# What does this archaeal protein ask of a binder?

What is the target? It is a DUF1947 domain-containing protein from a Thermoplasmatota archaeon; the sequence may be one domain of it.

Target sequence: MELKNQHRLKDKKVKIYSEELKDKLGDSPFGPEEAVDIADTDDEDEVLIIDDELVATFFDGELFPTIEGLLTVNATRRFVTVDMGAVKFVYNGADIMAPGIVDADENIREGDIVWVREIEHEKPLAVGRALTDGKEMIESEEGKVVKNLHHVGDGRFE

Where does the binder sit? The site combines helix residues (Glu68, Leu71, Lys88, Tyr91, Asn92) with strands and loops carrying Glu118, Glu120, His121, Lys123, Val152 and Glu158. It therefore offers greasy patches, charges of both signs and exposed backbone. The binder is a 69-residue helical minibinder, whose first helix makes most of the contacts and whose second adds more.

Starting design: NEDEEREFALRMFRNMKRFYQLYLKTVKDEEEAEKFREDMLDFLEELLEEYEEVFKGNPDVWELLRELR

Predicted complex (target, then binder):
């Protein structure tokens, strides 16, 4: 993957973005005084870069970690947990269906960007958009509850 | 159909391999890493039984297995 227009993000922006991620997720892949670069991908995504790692981007205009970024933090918010039967489908980019949900952050609101994890190790599988509230995800017996926006291998940050 | 199942399975394993590579770059706890590796290997072996014909002779699957063993 080729990065274009890579440059150092202004210190003020680093502080704002670090605080936004920490508020949103409970943790951030970078601190407010870290050196962070920003660049464009071939797919016109803006990405935030720490030590050659693409750790965050904008999903539908909302700042959120990539899967690589999620692996560097202990996020405690905006999670959606699926059972192991769902894992193979999520690895293939499937949307998340209500029967596959084991648990979710009850503070999720419809339209939020969220991260999908598996139950055994709580590792990130995907980043998605909530189609219902967190409580409804847990209580629903059928239907799509998260639209899959990004999964490892979709070519987006590779 | 068999072609669709093959494509699904190969894509799934390619993406699992990619995830494992990302995980290795970021993991800080050696005990956690060892437990995850063992559980991932168990999960992968179960999938191999499910998709036995698809994975016969596939280099990506063999490479992932070598890394996990």
């Amino acid at each position: 993957m080729e990065l274009k227009n890579q440059h150092r993000l202004k210190d003020k922006k680093v502080k704002i973005y670090s605080e936004e991620l920490k508020d949103k997720l409970g943790d951030s892949p970078f601190g407010p005084e870290e050196a962070v670069d920003i660049a464009d991908t071939d797919d016109e995504d803006e990405v935030l870069i720490i030590d050659d790692e693409l750790v965050a981007t904008f999903f539908d205009g909302e700042l959120f970690p990539t899967i690589e970024g999620l692996l560097t933090v202990n996020a405690t918010r905006r999670f959606v947990t699926v059972d192991m039967g769902a894992v193979k489908f999520v690895y293939n980019g499937a949307d998340i269906m209500a029967p596959g949900i084991v648990d979710a952050d009850e503070n999720i609101r419809e339209g939020d960007i969220v991260w999908v994890r598996e139950i055994e190790h709580e590792k990130p599988l995907a980043v998605g958009r909530a189609l219902t509230d967190g409580k409804e995800m847990i209580e629903s017996e059928e239907g799509k509850v998260v639209k899959n926006l990004h999964h490892v291998g979709d070519g987006r940050f590779e | 159909n068999e072609d669709e199942e093959r494509e699904f399975a190969l894509r799934m394993f390619r993406n699992m391999k990619r995830f494992y590579q990302l995980y290795l770059k970021t993991v800080k706890d050696e005990e956690e890493a060892e437990k995850f590796r063992e559980d991932m290997l168990d999960f992968l072996e179960e999938l191999l039984e499910e998709y036995e014909e698809v994975f016969k002779g596939n280099p990506d699957v063999w490479e992932l297995l070598r890394e996990l063993r």

How are effects judged? Every structure and every outcome here is computed, with a model's score of the predicted interface standing in for any laboratory measurement.

## Arginine 11 to threonine, tyrosine 51 to glutamine

What happens when the binder's Arg11, which hydrogen-bonds to and packs against target Asn92, becomes threonine, while Tyr51, only grazing Lys88, becomes glutamine?

The design is expected to bind about as well as the start, which remains the current lead. Thr11 still rests on Asn92 without the hydrogen bond, and Gln51 finds no lasting partner. Binder Glu50 loses its salt bridge with Lys88, but Lys25 gains one with Glu53, which may balance the account.

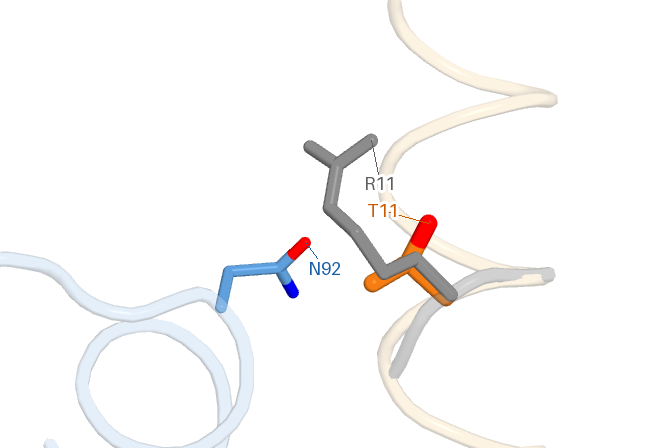
Arginine 11 to threonine beside target Asn92, with the old side chain gray, the new one orange and the target's residues blue. Throughout, dashed lines are the polar contacts of just the one model drawn; only those that persist from model to model count as bonds in the text.

## Phenylalanine 8 to asparagine, phenylalanine 19 to isoleucine, leucine 47 to isoleucine

Can two aromatic residues be given up? Phe8 packs on Phe89 and Asn92, Phe19 fills a pocket formed by Ile67, Leu71, Tyr91, Lys123 and Val152, and Leu47 lightly touches Lys88.

This is expected to be a much weaker binder, and the lead stands. The model offers no trustworthy placement, so there are no new contacts to read. Isoleucine's smaller, non-aromatic side chain may underfill the Phe19 pocket, but the three substitutions are not separated.

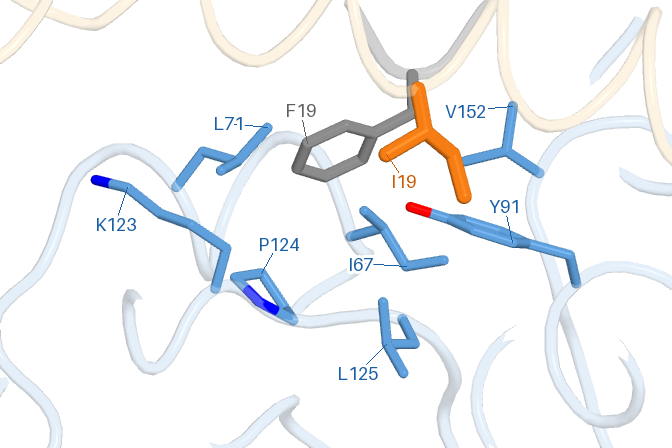
Phenylalanine 19 to isoleucine, near target Ile67, Leu71, Tyr91, Lys123, Pro124, Leu125 and Val152.

## Methionine 12 to asparagine, tyrosine 23 to serine

Would polar side chains suit the first helix? Met12 packs on Lys88, and Tyr23 on Lys123.

The design is expected to be a stronger binder, so both substitutions carry forward in a new current lead. Asn12 packs on Lys88 and Tyr91 and hydrogen-bonds to the backbone of Lys88, something methionine's side chain is poorly suited to do. Ser23 keeps touching Lys123. That new hydrogen bond is a plausible source of the gain, though the pair was tested together.

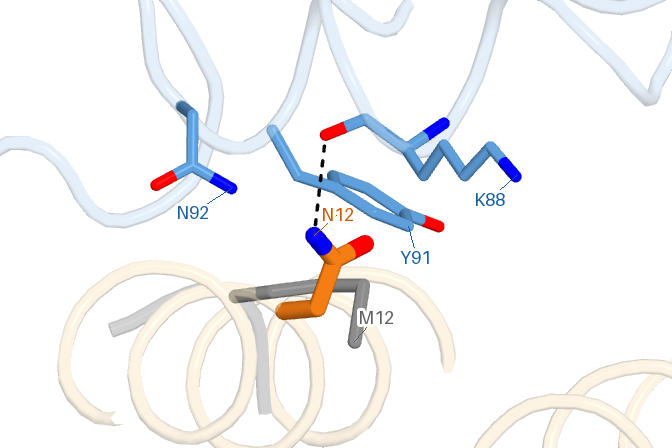
Methionine 12 to asparagine, near target Lys88, Tyr91 and Asn92.

## Phenylalanine 8 to glutamate, asparagine 12 to isoleucine, serine 23 to phenylalanine

What if charge replaces Phe8, which now touches Lys88, Phe89 and Asn92, while Asn12 and Ser23, with the contacts just described, turn greasy?

A much weaker binder is expected, and the lead is unchanged. Glu8 scarcely reaches Asn92. Ile12 keeps its packing but not the hydrogen bond, and Phe23 stays on Lys123. Nearby, Thr26 also loses a hydrogen bond to Lys123. Lost polar contacts may contribute, but the blame cannot be divided.

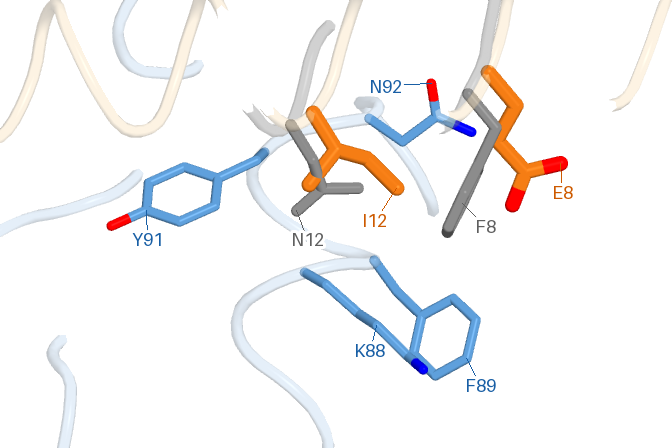
Asparagine 12 to isoleucine and phenylalanine 8 to glutamate, near target Lys88, Phe89, Tyr91 and Asn92.

## Methionine 16 to leucine, phenylalanine 19 to methionine, threonine 26 to isoleucine

Can other greasy side chains do these jobs? Met16 packs on Tyr91; Phe19 now touches Tyr91, Glu118, Lys123, Leu125 and Val152; Thr26 packs on Leu71 and hydrogen-bonds to Lys123.

Again the design is expected to be a far weaker binder, and the lead holds. Leu16 only brushes Tyr91, and Met19 keeps Val152 alone. Ile26 packs on Glu68, Leu71 and Thr72, but has no polar group to bond Lys123. The shrunken contact at position 19 is the likeliest clue.

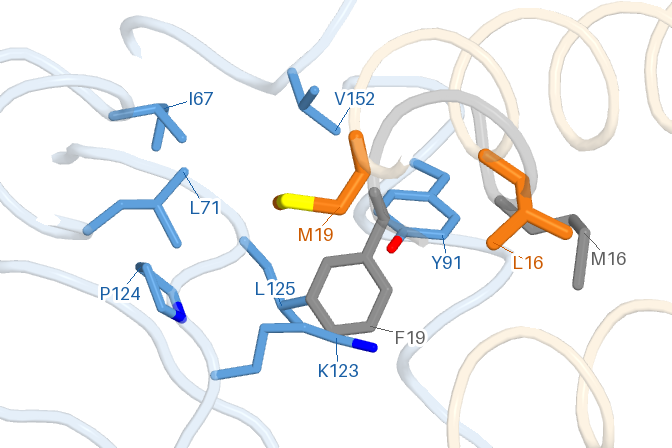
Phenylalanine 19 to methionine and methionine 16 to leucine, near target Ile67, Leu71, Tyr91, Lys123, Pro124, Leu125 and Val152.

## Arginine 18 to histidine, phenylalanine 19 to valine

How much rests on Arg18, which forms salt bridges with Glu68 and Glu158 and packs on Val152, and on its neighbor Phe19, with its broad contacts intact?

Expected to be a much weaker binder, this design leaves the lead in place. No reliable pose emerges, so the cause must be guessed: histidine is less dependably charged than arginine, and may pair poorly with two glutamates. Valine's smaller size could matter equally.

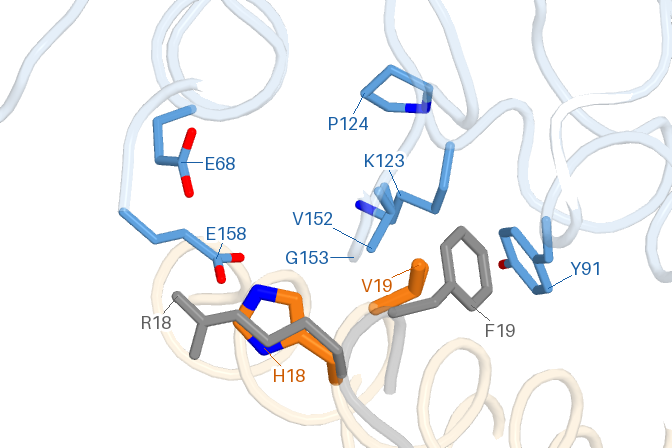
Phenylalanine 19 to valine and arginine 18 to histidine, near target Glu68, Tyr91, Lys123, Pro124, Val152, Gly153 and Glu158.

## Arginine 11 to leucine, threonine 26 to isoleucine, lysine 35 to alanine

Does more grease help at the edges? Arg11 packs on Asn92, Thr26 contacts Leu71 and Lys123, and Lys35 packs on His121.

The prediction is a much weaker binder, with no change of lead. Leu11 hardly meets Asn92, Ala35 still touches His121, and Ile26 packs on Glu53, Glu68, Leu71 and Thr72 while losing the hydrogen bond to Lys123. Arg18 also loses its salt bridge with Glu68. Extra greasy contact apparently does not repay those polar losses.

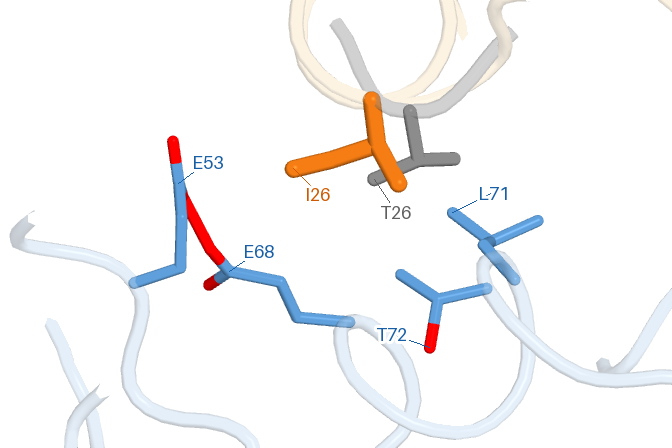
Threonine 26 to isoleucine, near target Glu53, Glu68, Leu71 and Thr72, with the old binder laid onto the new pose.

## Phenylalanine 8 to isoleucine, asparagine 12 to threonine, aspartate 39 to glycine

Is Asp39 useful? It hydrogen-bonds to His121 but sits close to Glu120, a like charge. Phe8 and Asn12 change alongside it, from their contacts around Lys88, Tyr91 and Asn92.

This design is expected to be a weaker binder, though not drastically so, and the lead stays. Ile8 grazes Asn92; Thr12 packs on Lys88 and hydrogen-bonds to Asn92. Gly39 barely meets Glu120 and, having no side chain, cannot replace the His121 hydrogen bond, which may be part of the cost.

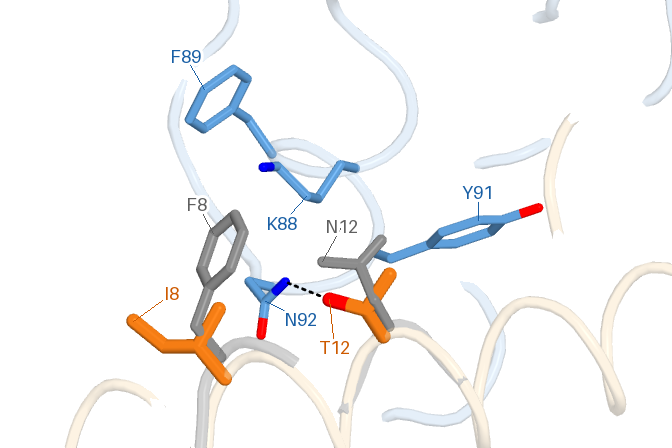
Asparagine 12 to threonine and phenylalanine 8 to isoleucine, near target Lys88, Phe89, Tyr91 and Asn92.

## Asparagine 12 to phenylalanine, methionine 16 to isoleucine

Could an aromatic ring replace Asn12, which bonds to the Lys88 backbone and packs on Tyr91, while Met16, also on Tyr91, becomes isoleucine?

A far weaker binder is expected, and the lead remains. The modelled placement is too uncertain to interpret. Phenylalanine's bulk may be hard to seat here, but Ile16 could be at fault too.

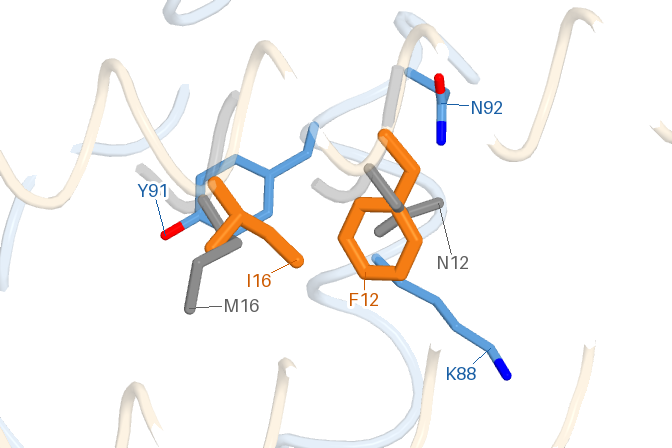
Asparagine 12 to phenylalanine and methionine 16 to isoleucine, near target Lys88, Tyr91 and Asn92.

## Leucine 22 to alanine, phenylalanine 43 to tryptophan, glutamate 50 to valine

What do the outlying contacts contribute? Leu22 lightly touches Glu68, Leu71 and Val152; Phe43 packs on Val87, Lys88 and Tyr91; Glu50 forms a salt bridge with Lys88.

Much weaker binding is expected, so the lead is kept. Without a dependable pose, the contacts cannot explain why. Valine certainly has no charge to offer Lys88, but the other two changes are equally open to suspicion.

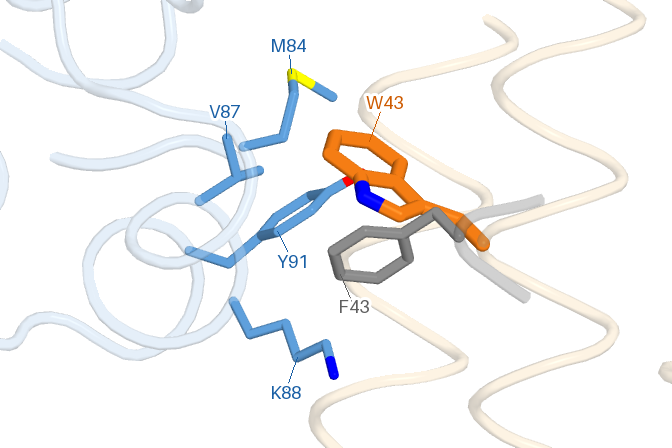
Phenylalanine 43 to tryptophan, near target Met84, Val87, Lys88 and Tyr91.

## Arginine 18 to methionine, serine 23 to histidine

Can a long, uncharged side chain stand in for Arg18 and its two glutamate partners, while Ser23, on Lys123, becomes histidine?

The design is expected to be a much weaker binder; the lead does not move. His23 gains contacts with Leu71 and Pro124, including a hydrogen bond to the Pro124 backbone. Met18, however, packs only on Gly153. Its missing charge is a reasonable explanation, since it cannot pair with Glu68 or Glu158.

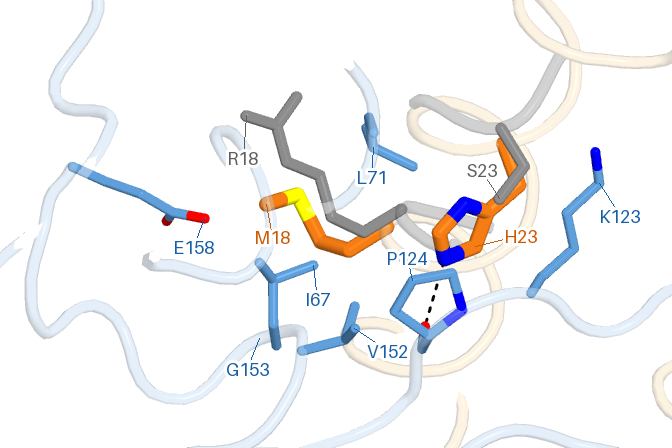
Arginine 18 to methionine and serine 23 to histidine, near target Ile67, Leu71, Lys123, Pro124, Val152, Gly153 and Glu158.

## Asparagine 12 to isoleucine, asparagine 15 to serine, aspartate 60 to glutamate

Does isoleucine 12 fare differently in new company? Asn12 still holds the Lys88 backbone, Asn15 hydrogen-bonds to the Tyr91 backbone and packs on Tyr91 and Gly153, and Asp60 touches nothing steadily.

This one is expected to be a stronger binder, and all three substitutions enter the new current lead. Ile12 keeps Lys88 and Tyr91 without the hydrogen bond. Ser15 bonds to the backbone of both Tyr91 and Val152, while Glu60 remains free of the target. Small, polar serine may suit this backbone-lined spot, though its effect is not isolated.

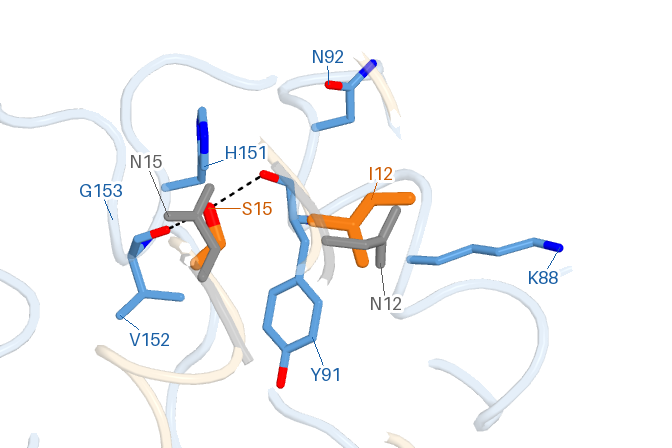
Asparagine 15 to serine and asparagine 12 to isoleucine, near target Lys88, Tyr91, Asn92, His151, Val152 and Gly153.

## Phenylalanine 8 to threonine, valine 61 to methionine

Is Phe8 still needed, now that it packs only on Phe89 and Asn92? Val61, which has no steady target contact, becomes methionine.

Predicted binding is about the same, and the lead is retained without these changes. Thr8 just grazes Asn92, and Met61 stays clear of the target. Phe8's remaining contacts seem to be worth little.

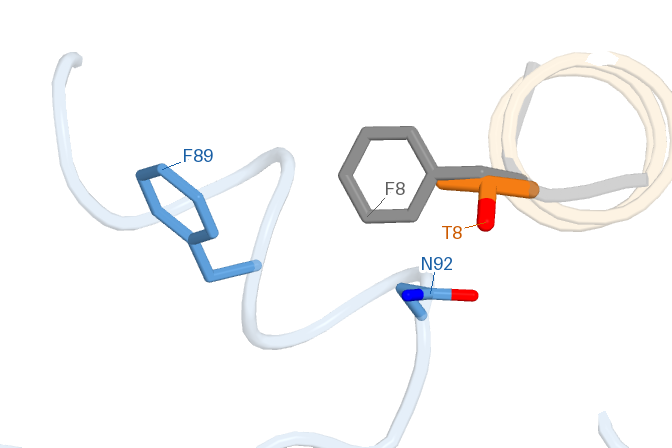
Phenylalanine 8 to threonine, near target Phe89 and Asn92.

## Phenylalanine 8 to threonine, arginine 11 to glutamine, valine 27 to isoleucine

What if threonine 8 returns with two other partners? Arg11 hydrogen-bonds to and packs on Asn92, while Val27 has no steady contact.

The design is expected to be a stronger binder, and all three substitutions join the lead. Thr8 again scarcely touches Asn92. Gln11 packs there and hydrogen-bonds to the Gly153 backbone, and Ile27 reaches Lys123. As threonine 8 made little difference before, the gain probably comes from Gln11, Ile27 or both.

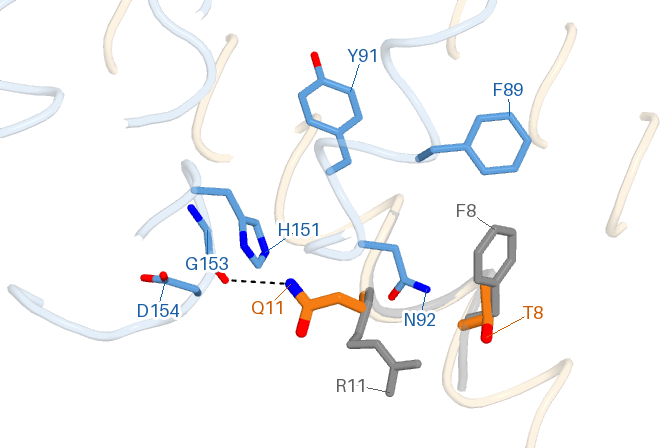
Arginine 11 to glutamine and phenylalanine 8 to threonine, near target Phe89, Tyr91, Asn92, His151, Gly153 and Asp154.

## Isoleucine 12 to methionine, arginine 18 to methionine, phenylalanine 36 to valine

Can the lead absorb three greasy swaps? Ile12 packs on Lys88 and Tyr91, Arg18 bridges Glu68 and Glu158, and Phe36 packs on His121.

It is expected to become a much weaker binder, so none is kept. No confident arrangement is modelled. Losing arginine's charge beside two glutamates is a likely factor, though Val36 also shrinks a contact.

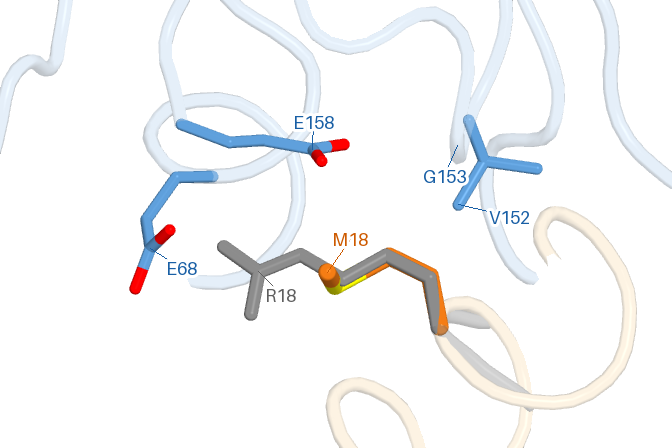
Arginine 18 to methionine, near target Glu68, Val152, Gly153 and Glu158.

## Glutamine 11 to leucine, phenylalanine 19 to tryptophan, aspartate 39 to glutamate

Would a larger aromatic serve at position 19, where Phe19 meets Tyr91, Glu118, Lys123, Leu125 and Val152? Gln11, bonded to the Gly153 backbone, and Asp39, bonded to His121, change too.

A far weaker binder is expected, and the lead survives. Trp19 keeps every contact and adds a hydrogen bond to the Pro124 backbone; Glu39 matches Asp39's contacts. Leu11 packs on Asn92 and His151 but cannot hydrogen-bond through its side chain. That loss may matter, yet the contacts do not account for so large a drop.

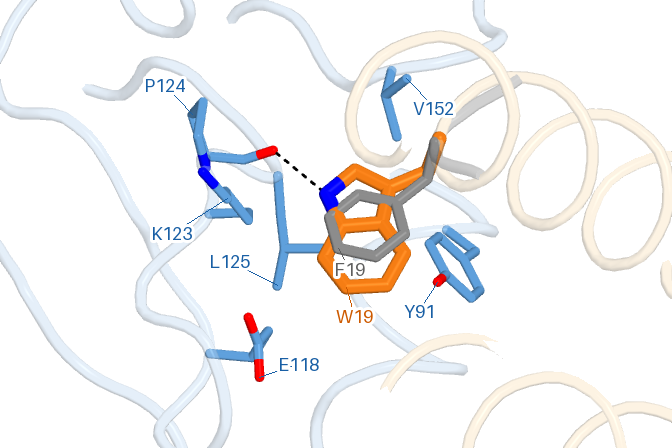
Phenylalanine 19 to tryptophan, near target Tyr91, Glu118, Lys123, Pro124, Leu125 and Val152.

## Which design comes out on top?

The best is the lead carrying Thr8, Gln11, Ile12, Ser15, Ser23, Ile27 and Glu60. It is expected to be a much stronger binder than the start.

Final design: NEDEERETALQIFRSMKRFYQLSLKTIKDEEEAEKFREDMLDFLEELLEEYEEVFKGNPEVWELLRELR

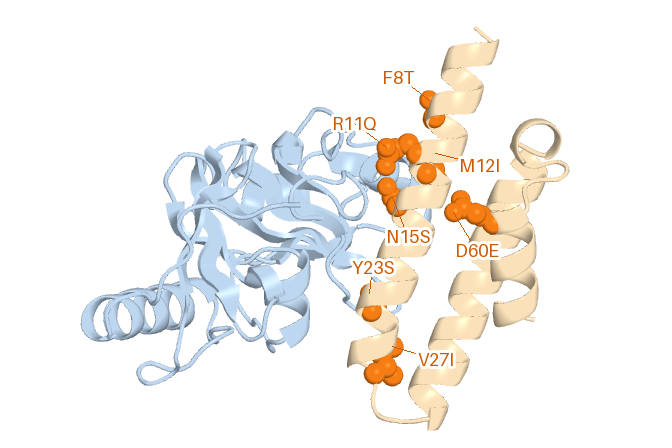
The whole final complex, with the target pale blue, the binder pale orange and the side chains that differ from the start shown as orange spheres.

## What does this target want from a binder?

Which positions carry the interface? The predictions favor phenylalanine at 19, set among Tyr91, Lys123, Leu125 and Val152: isoleucine, methionine, valine and tryptophan all came with large predicted losses, though always beside other changes. They also favor arginine at 18, facing Glu68 and Glu158; histidine and methionine fared badly, again in company.

Where does polarity help? Glutamine at 11 and serine at 15 can reach exposed backbone, and leucine at 11 appeared only in much weaker designs. Threonine at 26 looks preferable to isoleucine, and aspartate at 39 bonds to His121 despite nearby Glu120.

Where is there freedom? Position 8 tolerates threonine. Position 12 accepts asparagine or isoleucine in the successive leads, so its best choice seems to depend on its neighbors; phenylalanine there is a doubtful bet. Met16 is best left on Tyr91, since leucine and isoleucine both accompanied large losses.

What should be avoided? The predictions argue against trading charge or hydrogen bonds for grease, and against judging a substitution by its number of contacts alone.